Target: 2'-5' RNA ligase family protein from a Sphingomonas bacterium (possibly one domain of it): MKNIVRVGGFVMERTILCHRLFWALVLRKPIDAQIINFTEEVAPGFPHMRKDRLHVTMGLIPDFPEDPVAPAAKVRGISDEITADPFEMIVDRLSGNGGTLALRPSRRIEGLFALRGQIVDVARRAGVALRQSFNPHITLAYRDGVPFTRTIEGFGWWVDELVLIHSLVGLTEHRILGRWPLRGRDDPQLSLF
Starting binder, a minibinder of 63 residues: MVKFASAEEIARAYFTARELMEENGISTDRLDDPDLDVEGFVRLFDRYFAVDENGEIVLLRRR

Computed backbone of the complex, before any changes:
Amino acid sequence: MKNIVRVGGFVMERTILCHRLFWALVLRKPIDAQIINFTEEVAPGFPHMRKDRLHVTMGLIPDFPEDPVAPAAKVRGISDEITADPFEMIVDRLSGNGGTLALRPSRRIEGLFALRGQIVDVARRAGVALRQSFNPHITLAYRDGVPFTRTIEGFGWWVDELVLIHSLVGLTEHRILGRWPLRGRDDPQLSLF
Amino acid sequence: MVKFASAEEIARAYFTARELMEENGISTDRLDDPDLDVEGFVRLFDRYFAVDENGEIVLLRRR
């Protein structure tokens, strides 16, 4: 049977548009629920990001047309070289632009950019392509509107883990390929054996 | 409305659409949506693109 996609809800077959590999900071309790509640207050009635999908993208690899088994293994391996320190993430600006509603930092977060720099460095040394732009944010919803930015009370949390995600775009499925604690170079556990 | 004969054809259209949007300064935030599904992509495609008589994806003109 051939896969046929029809607009207007006639026949919808689930299919993969592309495979995506990216490094991310994922949000956990209670901050994830707090952000969802905030989203429902500021964009009532709009479809919003699922709670388990809230993230800050740290490095986006150009999309793959097929299951990226070898690239994924390579990227998992180079992630072991990351030695960044944990840091406090603060998102205190709400913005709407380009059909998205997002939370952003109002100030440069040094730990965030230090981690980004390590990701860029390990990727470059291994020949792993990254999309170049880095505009850290948490996407809340996809909503058209007049562009705006405003300060809010905001959300802060301690970031201590980098995650590698394989997204099956089209199936709305994220697969965690690996997790790396942000412990810095002096982690006592690494001093054993 | 554009008809796609297979999942393979839709996936190729996805990559071509992204390239064209980037080349023309159209935001790709909708393509980067982790919840993007096939229906959502096809709706976005119909807004910006058509397939010409040679099967090539082209950006719709405002005329």

Whether a change helps, hurts or leaves binding alone is decided by calculation, and the structures are computed as well; nothing here is measured.

## Trial 1: G40Q

The first change is in the binder's second helix, where Gly40 has no steady contact with the target. G40Q puts a longer, polar side chain there.

The result is a predicted gain, so G40Q is kept and the design carrying it becomes the incumbent. Gln40 makes no steady contact either. The one new contact is nearby, where the binder's Val42 now packs against target Met12. Contacts explain little here; since glycine tends to loosen helices, a steadier helix may be part of the reason.

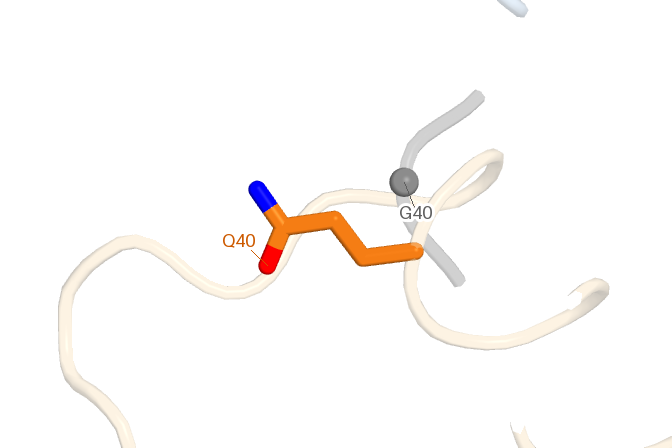
Close-up of G40Q, with the old side chain in gray and the new one in orange; target residues are drawn in blue in these views, but none is close enough to appear here. These views use one predicted model apiece and draw its polar contacts as dashes; the discussion ignores those that don't recur across predictions.

## Trial 2: T16I and D35M

Two changes come together. Thr16, in the binder's first helix, has no steady contact with the target. Asp35, in the loop between the helices, forms a salt bridge with target Arg53 and a hydrogen bond with target Tyr142. T16I and D35M make both side chains greasy.

The pair brings a predicted gain, and both changes are carried forward. Met35 gives up the polar contacts and packs against target Met49, Arg53 and Thr172. Ile16 still has no steady contact. Elsewhere, the binder's Ala11 gains packing on target Leu17, while Pro34 loses Met49 and Val42 loses Met12. Methionine's long, greasy side chain probably suits Met49, but the trial cannot divide the credit between the two changes.

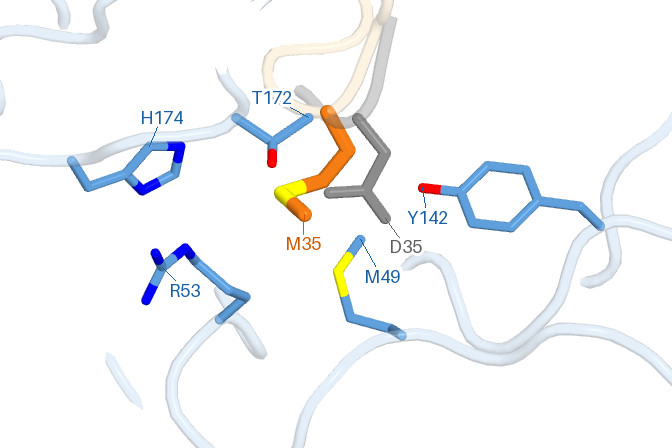
Close-up of D35M, with target residues Met49, Arg53, Tyr142, Thr172 and His174.

## Trial 3: V2S and L36I

Val2 lies in the loop at the start of the binder and has no steady contact. Leu36, in the loop between the helices, packs on target Leu17 and Val169, and its backbone hydrogen-bonds to the backbone of target Gly170. V2S makes the first position small and polar; L36I keeps the second greasy but changes its branching.

This is a large predicted loss, and the incumbent stands. The model no longer places the binder with confidence, so there are no new contacts to interpret. Isoleucine is as greasy as leucine, so polarity cannot explain a fault at position 36; its different shape might, but so might the serine at position 2.

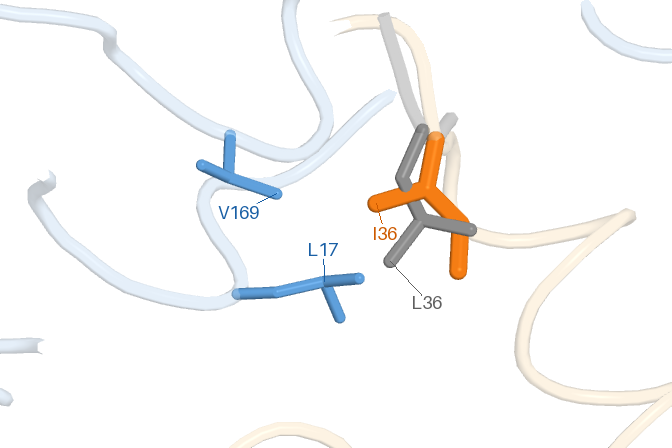
Close-up of L36I, with target residues Leu17 and Val169.

## Trial 4: L36K

Now Leu36 changes alone. It still packs on target Leu17 and Val169 and keeps its backbone hydrogen bond with Gly170. L36K replaces it with a long side chain that ends in a positive charge.

Again the predicted loss is large, and the change is dropped. No reliable placement of the binder comes out, so the fate of each contact is unknown. With only one change made, though, the loss belongs to L36K. A likely reason is that a charged group is poorly matched to greasy Leu17 and Val169.

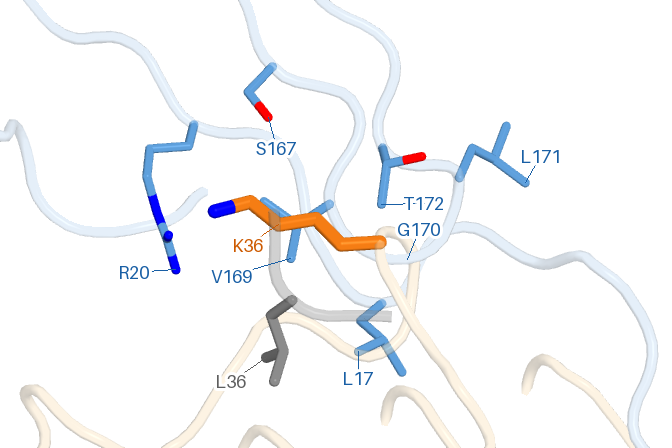
Close-up of L36K, the variant laid onto the earlier design's pose, with target residues Leu17, Arg20, Ser167, Val169, Gly170, Leu171 and Thr172.

## Trial 5: A7S and D37S

Ala7, near the start of the binder's first helix, packs on target Thr15. Asp37, in the loop just before the second helix, only grazes target Leu17, Gly170 and Thr172. Both become serine: A7S adds a hydroxyl group, and D37S removes a negative charge.

Together they give a large predicted gain, and the incumbent now carries both. Ser7 keeps its packing on Thr15 and adds a hydrogen bond to it, while Ser37 still only brushes Leu17 and Gly170. The binder also shifts in its predicted placement. The new hydrogen bond is a plausible contributor, but the shift and the second change leave the cause open.

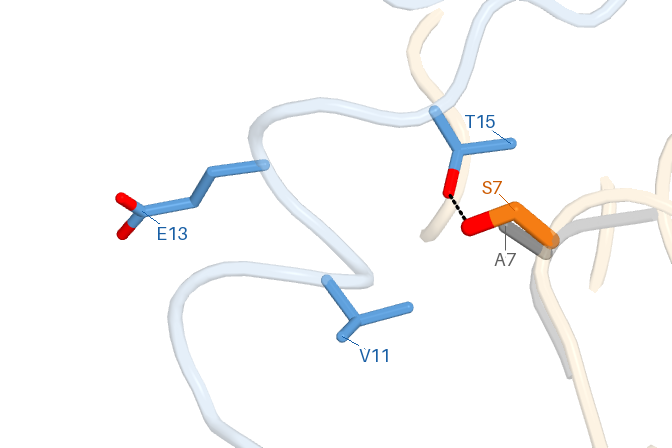
Close-up of A7S, with target residues Val11, Glu13 and Thr15.

## Trial 6: Y14A and R30H

Tyr14, in the first helix, is one of the binder's busiest residues. It packs on target Leu17, Cys18 and Asp63 and hydrogen-bonds with Arg20 and Asp63. Arg30, in the loop after that helix, makes only slight contact with target Gly98 and Thr100. Y14A removes the ring and hydroxyl; R30H swaps one basic side chain for a smaller one.

The outcome is a large predicted loss, and neither change is kept. The model cannot settle on a placement, so no new contacts can be read. Alanine can replace neither tyrosine's aromatic packing nor its side-chain hydrogen bonds, which makes Y14A the likelier culprit, though R30H is not cleared.

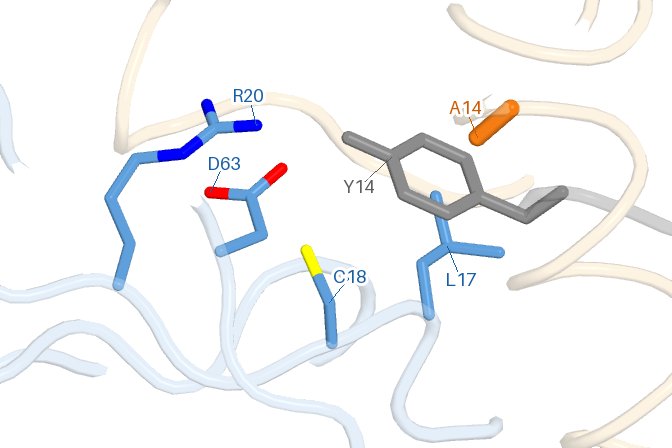
Close-up of Y14A, with target residues Leu17, Cys18, Arg20 and Asp63.

## Trial 7: A5Y

Ala5 sits in the loop leading into the binder's first helix and has no steady contact with the target. A5Y puts a large aromatic side chain there.

Predicted binding is essentially unchanged, so the incumbent keeps Ala5. Tyr5 does find something to touch, packing on target Asn3. Asn3 is polar and offers a ring little greasy surface, which may be why the extra contact earns nothing.

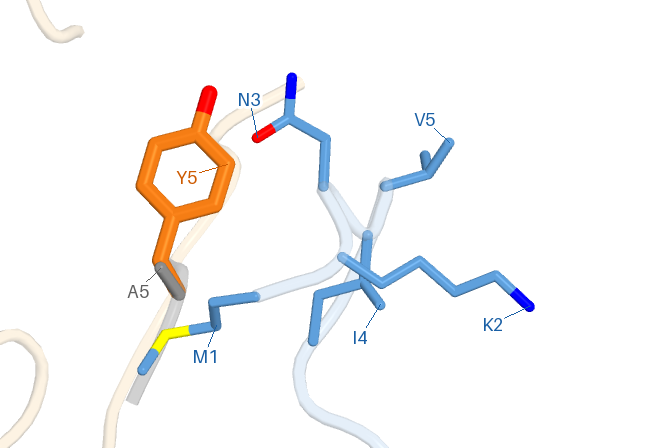
Close-up of A5Y, with target residues Met1, Lys2, Asn3, Ile4 and Val5.

## Trial 8: D32E and M35R

Both changes fall in the loop between the binder's helices. Asp32 packs on target Leu60, and its backbone hydrogen-bonds with Arg20. Met35 packs on target Met49, Arg53 and Thr172. D32E lengthens an acidic side chain; M35R replaces a greasy one with a positive charge.

The pair produces a large predicted loss and is set aside. No confident placement survives. Arg35 would bring a positive charge toward the target's own Arg53, a likely source of repulsion, but D32E may share the blame.

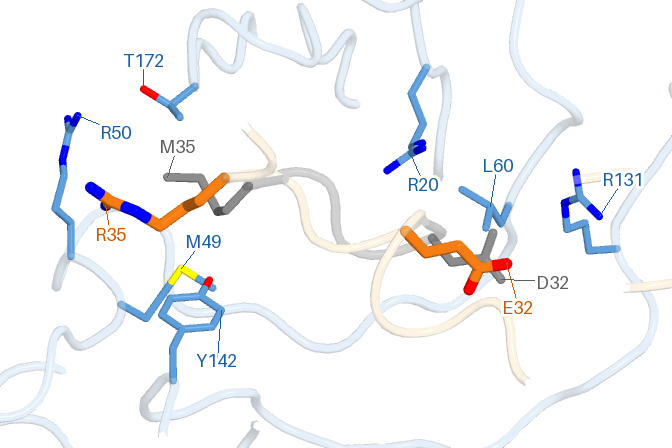
Close-up of M35R and D32E, with target residues Arg20, Met49, Arg50, Leu60, Arg131, Tyr142 and Thr172.

## Trial 9: E9D

Glu9, in the binder's first helix, has no steady contact with the target. E9D keeps the negative charge but shortens the side chain.

The trial yields a predicted gain, and E9D joins the incumbent. Asp9 now forms a salt bridge with target Arg6, packs on it, and hydrogen-bonds through its side chain to Arg6's backbone. Around it, the binder's Lys3 pairs backbone to backbone with target Gly8, Ala5 packs on Arg6, and the Arg12 side chain hydrogen-bonds to the backbone of Ile4. Val38 loses its packing on Met12. Opposite charges on Asp9 and Arg6 probably help, with the shorter side chain fitting better here.

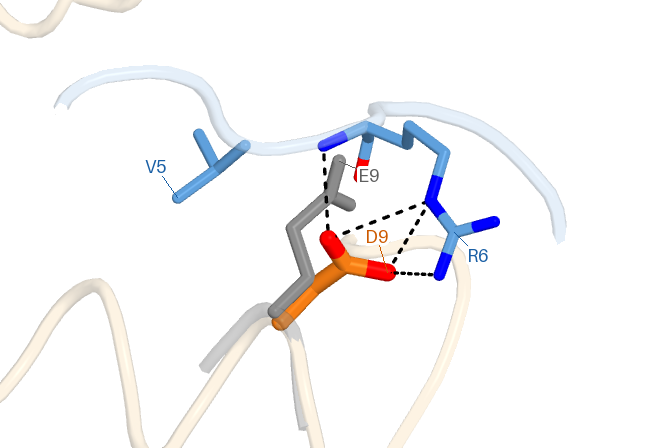
Close-up of E9D, with target residues Val5 and Arg6.

## Trial 10: V2L

Val2 returns, this time changed alone. In the incumbent it only grazes target Val7. V2L makes the side chain slightly larger and keeps it greasy.

This is a predicted loss, and Val2 stays. Leu2 has no steady contact. Val38 regains its packing on Met12, but the backbone hydrogen bonds from Lys3 to Gly8 and from Ala5 to Arg6 disappear, as does the one from Asp9's side chain to Arg6's backbone. The added bulk may disturb this neighboring stretch.

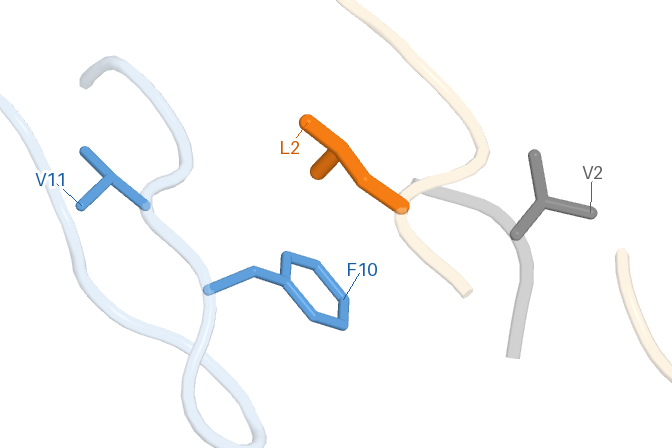
Close-up of V2L, the old binder laid onto the new pose, with target residues Phe10 and Val11.

## Trial 11: S7L

Ser7 packs on target Thr15. S7L trades its small, polar side chain for a bulky, greasy one.

The predicted loss is large, and Ser7 remains. Leu7 still packs on Thr15, so the damage shows elsewhere: Lys3 loses its backbone bond to Gly8, Ala5 loses its own to Arg6, and Phe4 no longer packs on Val5. Leucine is probably too large here, pushing the start of the binder out of place.

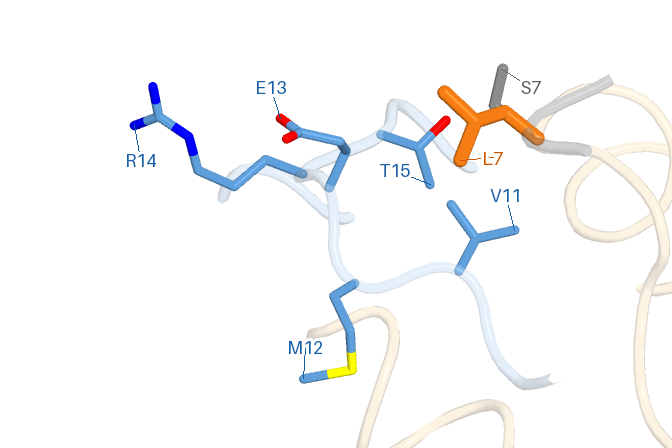
Close-up of S7L, with target residues Val11, Met12, Glu13, Arg14 and Thr15.

## Trial 12: I16R

In the incumbent, Ile16 packs on target Asn3. I16R replaces it with a longer, positively charged side chain.

Binding is predicted to weaken, and the change is rejected. Arg16 makes no steady contact, and the same three contacts made by Lys3, Phe4 and Ala5 vanish as in the previous trial. A likely factor is charge, since the target's Lys2 and Arg6, also positive, lie in this region.

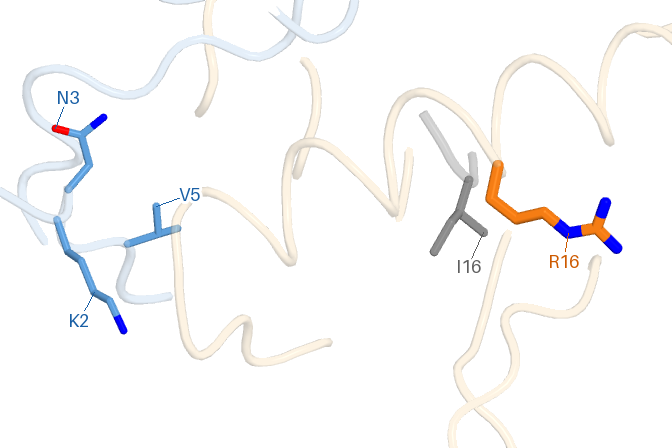
Close-up of I16R, with target residues Lys2, Asn3 and Val5.

## Trial 13: F4R

Phe4, in the binder's opening loop, packs on target Val5. F4R exchanges its aromatic ring for a positive charge.

A large predicted loss follows, and Phe4 is retained. Arg4 has no steady contact. The backbone bonds from Lys3 to Gly8 and from Ala5 to Arg6 are gone, along with Asp9's bond to Arg6's backbone. A charged side chain is probably a poor substitute for a greasy ring beside Val5.

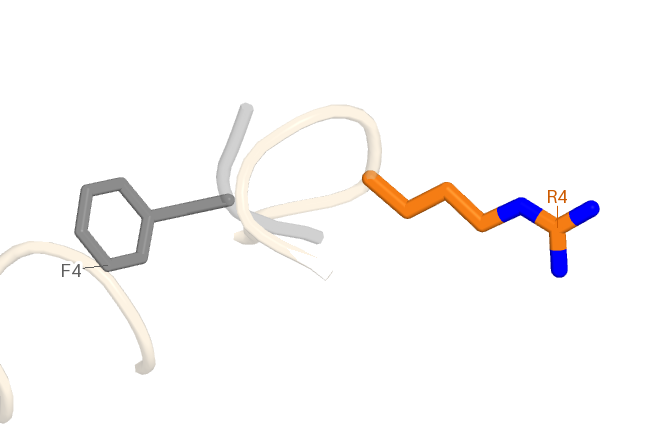
Close-up of F4R, the old binder laid onto the new pose, with no target residue close enough to be drawn.

## Trial 14: E56A

Glu56, in the binder's second strand, packs on target Ile4. E56A cuts the side chain short and removes its charge.

Predicted binding holds level, and the incumbent is left as it is. Ala56 merely grazes target Asn3. Glutamate's charge has no partner among its listed contacts, so little may be lost with it.

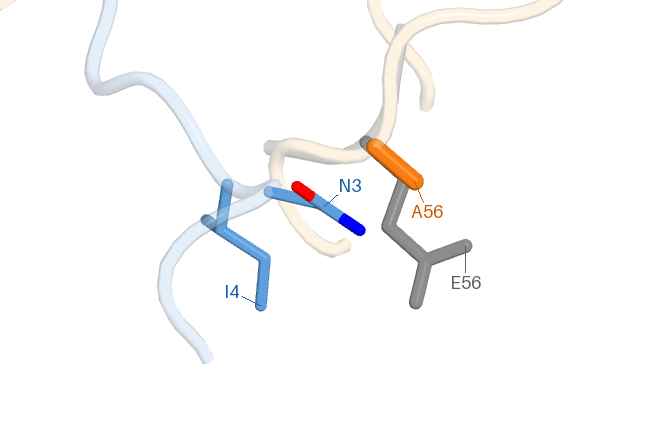
Close-up of E56A, with target residues Asn3 and Ile4.

## Trial 15: F4W

Position 4 is tried again, with Phe4 still packing on target Val5. F4W keeps the side chain aromatic but makes it larger.

The change brings a predicted loss, and Phe4 stays. Yet Trp4 touches more: it packs on Ile4, Val5 and Arg6 and pairs backbone to backbone with Val5. Lys3 gains packing on Val5, and the binder's Asp46 gains a salt bridge with Arg6. In exchange, Lys3 loses its backbone bond to Gly8, and Ala5 loses both its backbone bond to Arg6 and its packing there. The larger ring probably displaces this stretch, at a cost the new contacts do not cover.

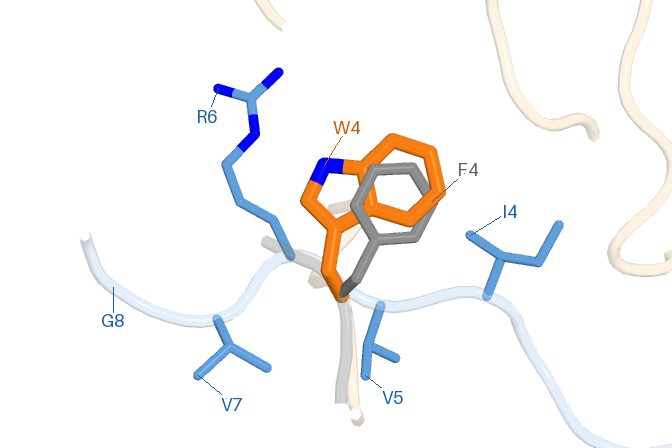
Close-up of F4W, with target residues Ile4, Val5, Arg6, Val7 and Gly8.

## Trial 16: D9L and V51L

Asp9 holds target Arg6 by salt bridge, packing and a hydrogen bond to its backbone. Val51, in the binder's first strand, packs on target Val5 and Val7. D9L removes a charge, and V51L enlarges a greasy side chain.

The two together give a predicted loss, and neither is adopted. Leu9 has no steady contact, and Leu51 packs on Ile4 instead of the two valines. Lys3's backbone bond to Gly8 and both of Ala5's contacts with Arg6 also go. Leucine cannot form the salt bridge with Arg6, a likely part of the loss, but V51L may add to it.

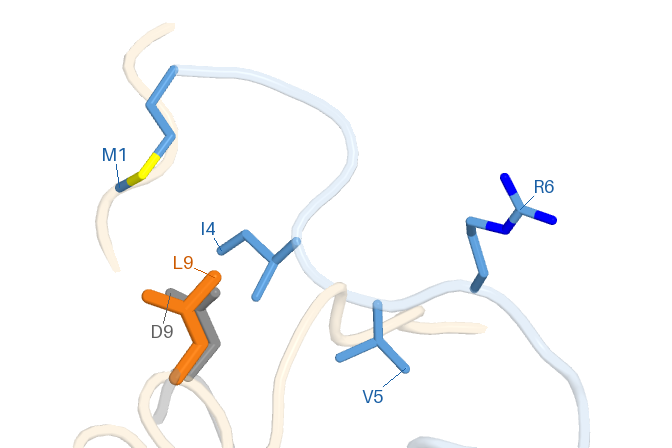
Close-up of D9L, with target residues Met1, Ile4, Val5 and Arg6.

## The best design

The best design is the incumbent set in trial 9. It carries A7S, E9D, T16I, D35M, D37S and G40Q, and shows a large predicted gain over the start.

Final binder: MVKFASSEDIARAYFIARELMEENGISTDRLDDPMLSVEQFVRLFDRYFAVDENGEIVLLRRR

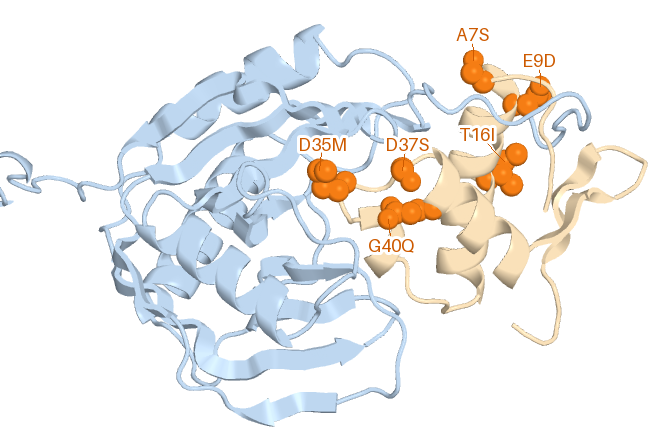
The whole final complex, with the target in pale blue, the binder in pale orange, and the side chains that differ from the start as orange spheres.

## What this target wants from a binder

The predictions favor a greasy leucine at binder position 36, against target Leu17 and Val169. Lysine fails there on its own; isoleucine fails only alongside V2S, so it remains in doubt. Position 14 most likely needs tyrosine, for both its ring and its hydrogen bonds, although its one test also included R30H. At position 35, methionine is favored over aspartate and arginine, but every test there was paired.

The binder's opening stretch needs a close fit to target residues 4 to 8. Phenylalanine is the best choice tried at position 4, ahead of a charge or a larger ring. Position 2 favors valine over leucine, and position 7 a small side chain, with serine far ahead of leucine. Aspartate at position 9 suits Arg6 better than the longer glutamate, and probably better than leucine. Position 16 favors isoleucine over arginine.

Positions 5 and 56 tolerate the changes tried, so they offer room for other design goals. The things to avoid are charge against the greasy patches, extra bulk near the binder's start, and the assumption that more contacts mean stronger predicted binding.